The target is a DUF5615 domain-containing protein from an unclassified Bacteroidota.

Target sequence: MKFLIDVCLGVLIEKKLSESFNYDFKNIRDIDSQMEDTNILKIAYNEKRIIITSDKDFGELIFKNKMKHHGILLLKFDDLPFNNRVDAIINILKNYNKYLDNNFCVYHNNKLRIKKL

Starting minibinder: SEVEEARRAIRRIERDIERATRLIERAERRGGEDAERLLDEARSVVAAGLLEYFIYLHPPDGEIENDELTEDDRRDIRRVRRRLDRLSRILN

Here is the predicted structure of the unmutated complex.
């Protein structure tokens, strides 16, 4: 599986994911930490990557413009301690990865919501 | 609480609906290039409302609605969804 990690998740999460999985992770931070969301979507689509982000503005762009994607995971978990946020992402990528492909997914209140777009 | 989050989301969406409605009415009065700019802003406002609905009000994948929601809450959830859908149809 291929992923594109948004800057908002932070360097510690980026490291923990690369240590926990053998997936192909690309970090926006390594390309351009100031990249606009539309360009992030284009890169992810062209490279067939699932986007992982905590920025809901990303979701608004999808609902407004219906831009193509191969999957988006929006994490609404800022209310959780850091270790719990890490554990939530690891659990999703380990046990629920098949639901992410080509879907818009939101994690909030310990629940995963899945929308086929 | 999850119920209080839902009620706060309903209020935010109601404000989005009101703002989008005002933008559409203003666009109808103005016409021309000003109208398109106002309608594009209204599309953004409706998109934000639809996202809020999906995050806080849409049931998780196949689950039954939260039993702690009142019938008034359930009516409000249905109403804001219908109003968002209507605005989306007008704008798109």
């Amino acid at each position: 599986m291929k992923f594109l990690i948004d800057v908002c998740l932070g360097v510690l999460i980026e490291k923990k994911l690369s240590e926990s999985f053998n997936y192909d992770f690309k970090n926006i931070r390594d390309i351009d930490s100031q990249m606009e969301d539309t360009n992030i979507l284009k890169i992810a689509y062209n490279e067939k990557r699932i986007i992982i982000t905590s920025d809901k503005d990303f979701g608004e762009l999808i609902f407004k413009n219906k831009m193509k994607h191969h999957g988006i995971l929006l994490l609404k978990f800022d209310d959780l301690p850091f270790n719990n946020r890490v554990d939530a992402i690891i659990n999703i990528l380990k046990n629920y990865n098949k639901y992410l492909d080509n879907n818009f997914c939101v994690y909030h209140n310990n629940k995963l919501r899945i929308k086929k777009l | 609480s999850e119920v209080e989050e839902a009620r706060r989301a309903i209020r935010r969406i109601e404000r989005d609906i009101e703002r989008a409605t005002r933008l559409i009415e203003r666009a109808e009065r103005r016409g021309g290039e000003d109208a398109e700019r106002l309608l594009d802003e209204a599309r953004s406002v409706v998109a934000a409302g639809l996202l809020e609905y999906f995050i806080y009000l849409h049931p998780p994948d196949g689950e039954i609605e939260n039993d702690e929601l009142t019938e008034d809450d359930r009516r409000d959830i249905r109403r804001v969804r219908r109003r968002l859908d209507r605005l989306s149809r007008i704008l798109n």

All structures and binding outcomes here are computed predictions, and none comes from an assay.

## Design 1

The variant with binder mutations E2->D, S44->N and Y56->G is predicted to bind less tightly than the starting design, which remains the running best. D2 keeps the salt bridge to target K111, and N44 still hydrogen-bonds to target K64. The likeliest cost is at 56, in the binder's second helix, where glycine gives up the tyrosine's packing on target H108.

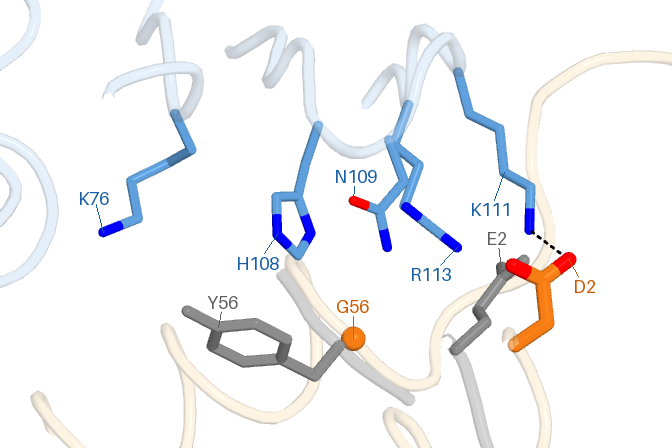
E2->D and Y56->G near target H108, K111 and R113, with old side chains gray, new ones orange and target residues blue. These views use one predicted model apiece and draw its polar contacts as dashes; some don't hold up in repeat predictions, and the text doesn't count them.

## Design 2

With A47->K and E52->D, predicted binding appears greatly diminished, and both are dropped. The variant finds no reliable placement on the target. A47, in the second helix, lies against target F63 and K64, where a lysine may be crowded and repelled. The shorter aspartate may also miss E52's salt bridge to target K56.

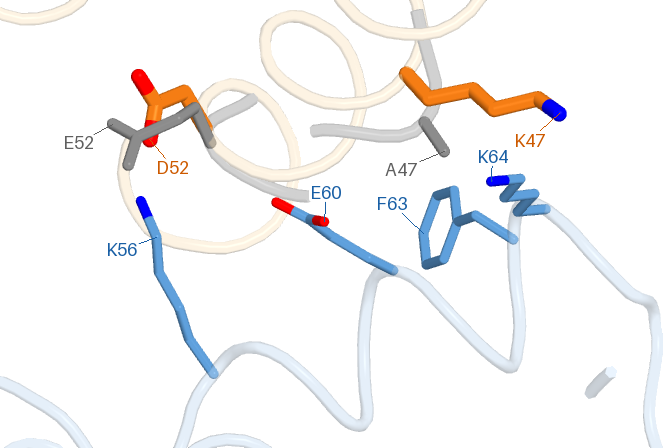
A47->K and E52->D with target K56, E60, F63 and K64.

## Design 3

Together, L50->P, E52->A and Y56->R are predicted to be highly detrimental, and none is kept. No dependable complex emerges. The replaced residues contact target F63, K56 and H108 respectively, and proline probably also distorts the helix that carries them.

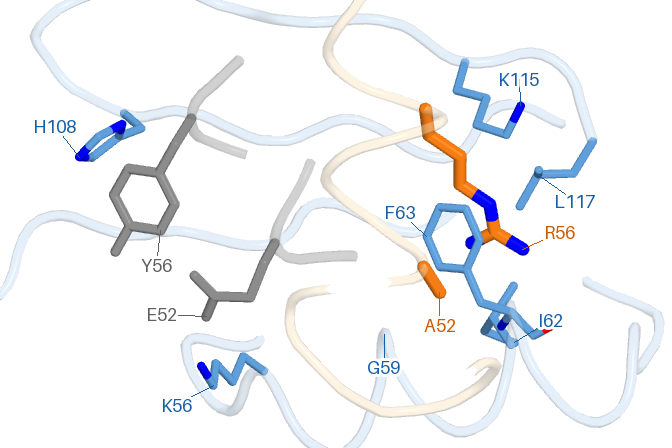
Y56->R and E52->A laid onto the earlier design's pose, with target K56, F63 and H108.

## Design 4

After R43->I, A47->E and L51->Q, the binder's modelled hold is far looser than the running best's, so the set is discarded. Its position on the target is uncertain. L51 normally fills a patch formed by target K56, G59, E60, F63 and F104, which may suit a polar glutamine poorly. Glutamate at 47 would bring bulk and like charge near target E60, while R43's packing on target K64 is also at stake.

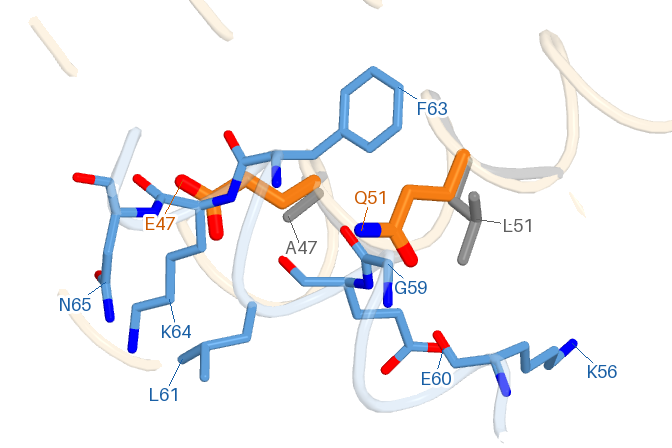
L51->Q and A47->E laid onto the earlier design's pose, with target G59, E60, F63 and K64.

## Design 5

Applied to the running best, S44->T and A47->L strongly disfavor predicted binding and are rejected. Again there is no trustworthy bound arrangement. Threonine retains the hydroxyl that S44 offers target K64, so suspicion falls on leucine. Even an uncharged side chain may be too large where A47 meets target F63 and K64.

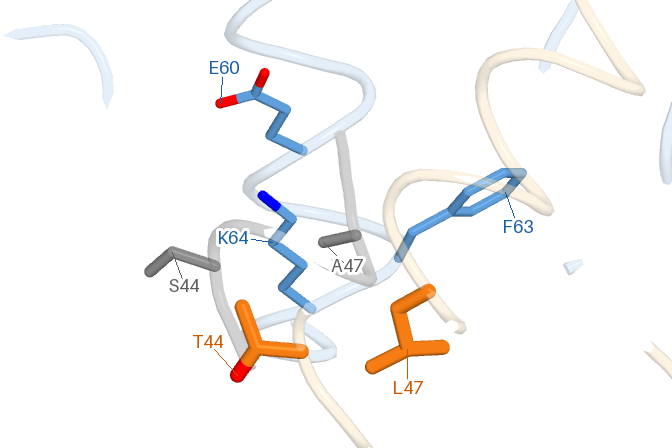
A47->L and S44->T with target E60, F63 and K64.

## Design 6

Following E2->Q, A47->G and P59->D, the target is expected to be bound worse, and the running best stands. Q2 loses the salt bridge to target K111, although binder E63 picks one up. G47 only grazes target F63 and K64, suggesting that alanine's methyl group is useful. Position 59 stays marginal, but its loop neighbor P60 comes off target K111 and R113.

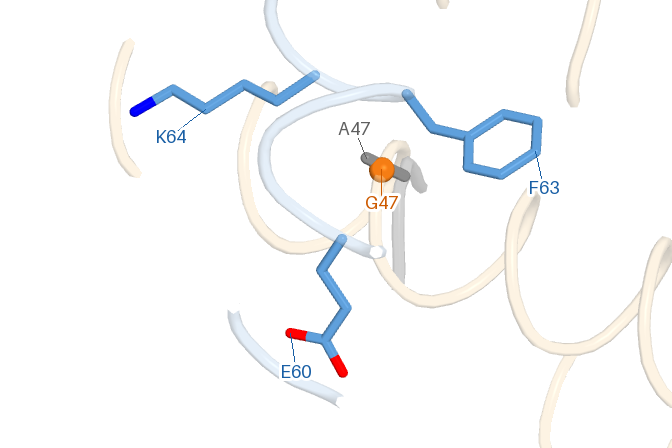
A47->G with target E60, F63 and K64.

## Design 7

The E52->D, I55->V and D61->E variant is predicted to bind more tightly and becomes the running best. The longer glutamate at loop position 61 still packs on target I114 and now makes a backbone-to-backbone hydrogen bond with target L112, a strand residue. Binder E63 also pairs with target K111.

These gains plausibly outweigh the loss of the salt bridge from 52 to target K56 and of binder E5's hydrogen bond to target H108. V55 preserves isoleucine's packing on target K76, V106 and H108. Since D52 is tolerated here, A47->K is the likelier problem in design 2.

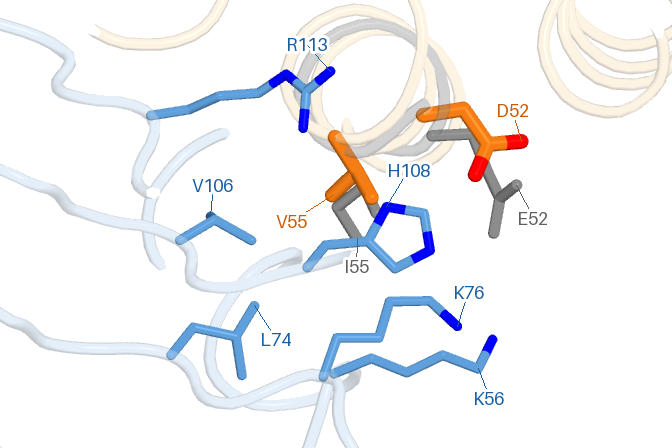
I55->V and E52->D with target K56, K76, V106 and H108.

## Design 8

In the presence of E5->F, R43->L and P59->L, modelled binding is sharply diminished, and all are dropped. In the first helix, F5 replaces a hydrogen bond to target N109 with packing on H108 and N109. L43 still rests on target K64. L59 makes no lasting contact, and nearby E61 loses target L112 and I114, so a displaced loop may explain much of the decline.

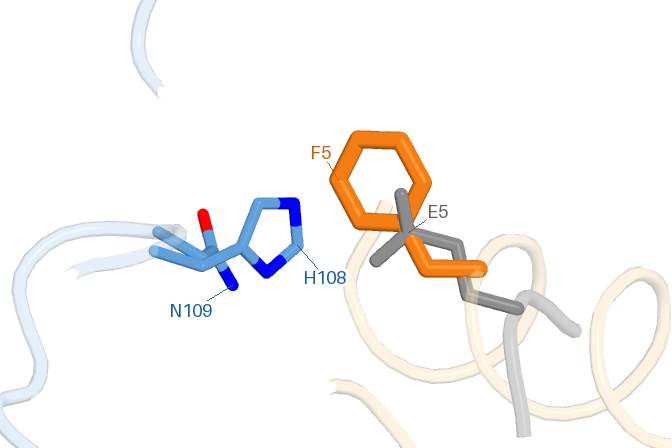
E5->F with target H108 and N109.

## Design 9

For binding, L51->N with E61->Y is computed to be detrimental, and neither is retained. N51 hydrogen-bonds to the backbone of target K56 but no longer reaches F104. Y61 keeps the backbone bond to target L112 and adds contacts with Y96 and Y99. Those additions apparently cannot make up for a polar residue in the largely hydrophobic site at 51.

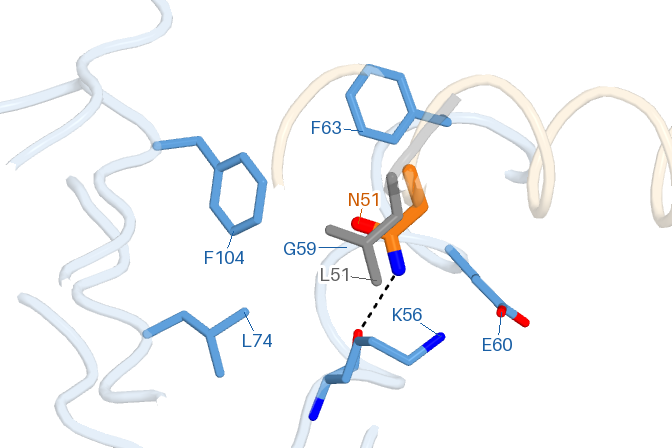
L51->N with target K56, G59, F63 and F104.

## Design 10

After L51->V, P59->A and P60->L, the binder is predicted to hold on much more loosely, leaving the running best unchanged. The shorter V51 falls short of target F104, and binder F54 slips off target F63. A59 packs on target R113, but L60 loses proline's contacts with K111 and R113. Binder R12 also ends up near the like-charged target K56. The cost seems spread across the interface.

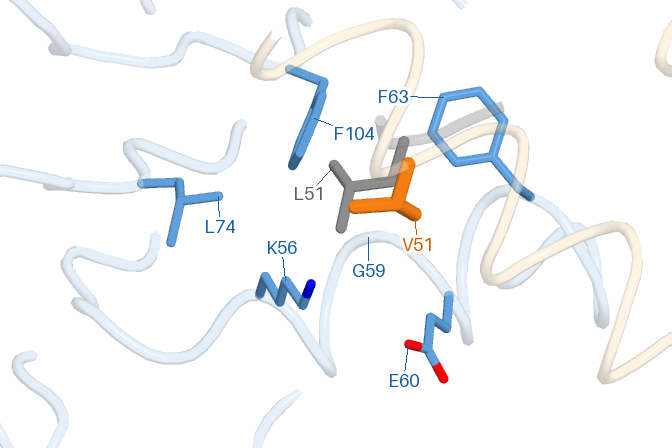
L51->V with target K56, G59, F63 and F104.

## Design 11

Applied together, L51->I and V55->I favor predicted binding, and this design becomes the running best. I51 keeps target K56, G59 and F63 while releasing F104, so that contact appears dispensable. The restored I55 extends to target L74, perhaps filling its site better than valine.

Binder H58 gains packing on target R113 and a hydrogen bond to the backbone of I114, and binder S44 bonds to target E60. These may offset binder F54's departure from target F104 and V106.

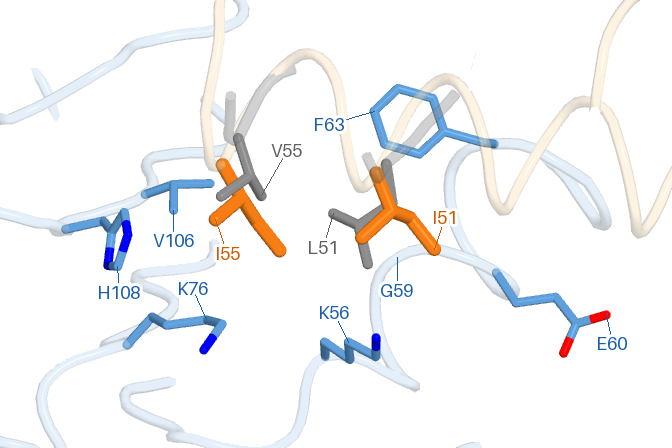
V55->I and L51->I with target K56, F63, K76, V106 and H108.

## Design 12

Following E2->L and E5->Y, the target is expected to be bound far worse, and both are discarded. L2 still touches target N109 but cannot form the salt bridge to K111. Y5 packs on target H108 in place of a hydrogen bond to N109. This polar edge of the target seems to prefer acidic partners to hydrophobic bulk.

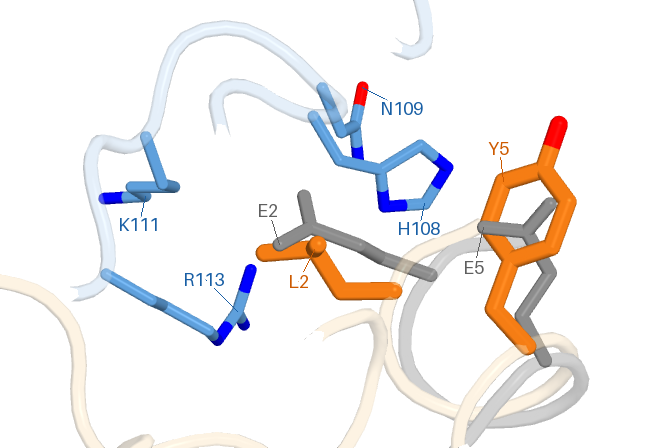
E2->L and E5->Y with target H108, N109 and K111.

## Design 13

The I51->L, E61->L and E63->R variant is predicted to bind about as tightly as the running best and does not replace it. L51 regains target F104. L61 gives up glutamate's hydrogen bond to target Y99 but adds packing on Y96 and keeps the backbone bond to L112. R63, where glutamate had no steady contact, packs on target K111 despite their like charges. Gains and losses may cancel.

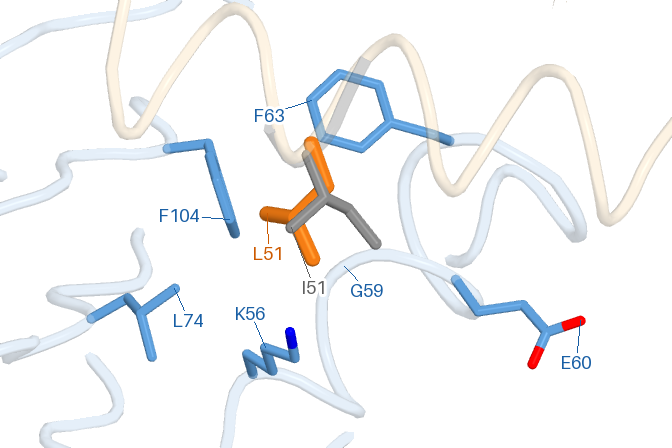
I51->L with target K56, G59, F63 and F104.

## Design 14

With L50->F, D52->E and F54->Y, predicted binding appears enhanced, and all are carried into the running best. F50 meets target F63 as leucine did, now with an aromatic ring. Y54 keeps target F63 and K115 and adds I114, while E52 only brushes target K56. Better aromatic packing around F63 is a plausible cause, though no mutation is tested alone.

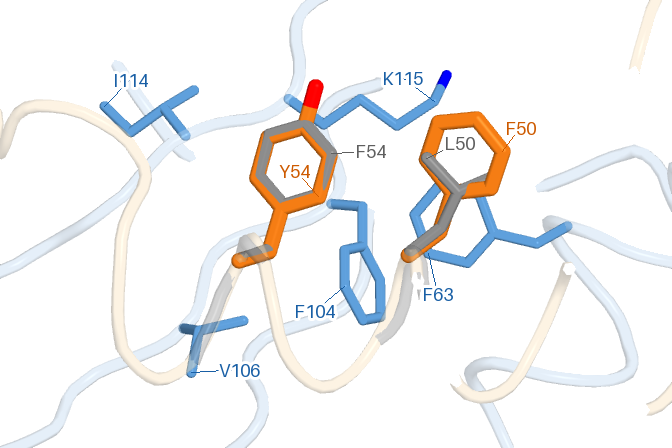
F54->Y and L50->F with target F63, I114 and K115.

## Design 15

The combination of A47->K, P60->L and E61->Q is predicted to be severely detrimental and is not kept. No convincing complex forms. Lysine again probably overfills the space beside target E60, F63 and K64. The loop also loses the proline that rests on target K111, and E61's bond to target Y99 may be affected.

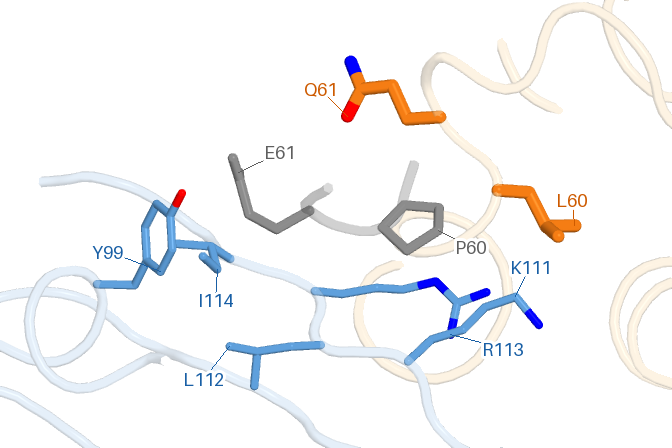
E61->Q and P60->L laid onto the earlier design's pose, with target Y99, K111, L112 and I114.

## Design 16

After I55->S, P60->F and E65->Q, the modelled hold is much looser than the running best's, so these are dropped. S55 hydrogen-bonds to target K76 but loses isoleucine's packing on K76, V106 and H108 and the backbone bond to R113. F60 fails to replace proline on target K111. Position 65 has no steady contact either way, so the cost probably lies at 55 and 60.

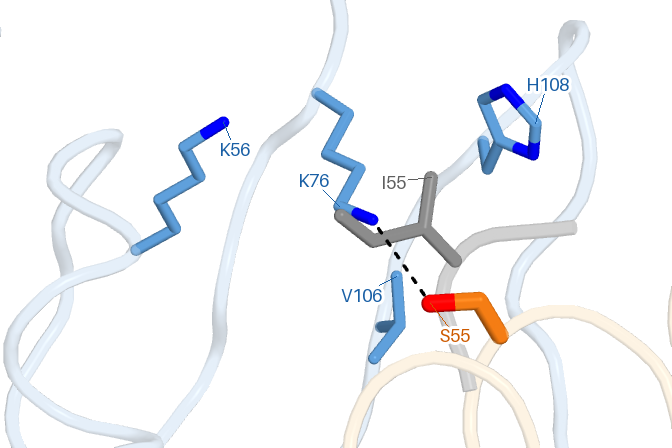
I55->S with target K76, V106 and H108.

## The final binder

Design 14 is the best overall and is predicted to bind far better than the start, with a confidently modelled interface. Its net mutations are L50->F, L51->I, F54->Y and D61->E.

Final sequence: SEVEEARRAIRRIERDIERATRLIERAERRGGEDAERLLDEARSVVAAGFIEYYIYLHPPEGEIENDELTEDDRRDIRRVRRRLDRLSRILN

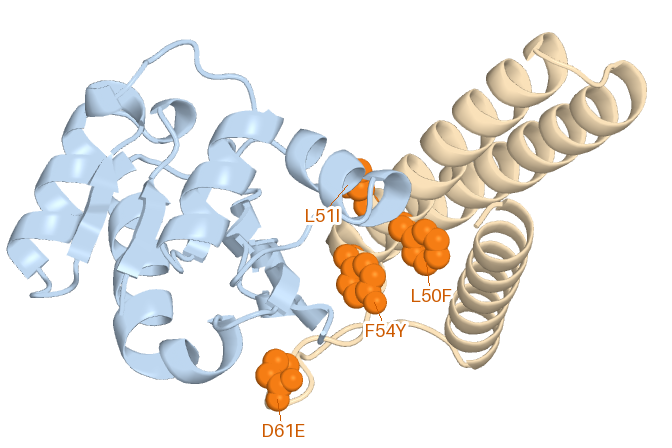
The final complex, with the target pale blue, the binder pale orange and side chains that differ from the start as orange spheres.

## What the target wants

The predictions favor a hydrophobic face on the binder's second helix. Aromatic F50 and Y54 and an isoleucine or leucine at 51 gather around target F63, while I55 covers target V106 and H108. Position 47 favors alanine, as every larger replacement comes with the loss of a reliable complex. Alongside, binder D40 and S44 give polar partners to target K64, and Y56 rests on target H108.

In the following loop, the predictions favor P60 against target K111 and backbone hydrogen bonds from H58 and position 61 to the target's L112 to I114 strand. Glutamate serves at 61, and leucine seems tolerated. In the first helix, E2 and E5 suit target K111, H108 and N109. The salt bridge from 52 appears optional.

Because the mutations come in groups, these preferences are inferred. They point away from bulk at 47, short or polar residues at 51, serine at 55, proline within the second helix, replacing P60, and hydrophobic residues at 2 and 5.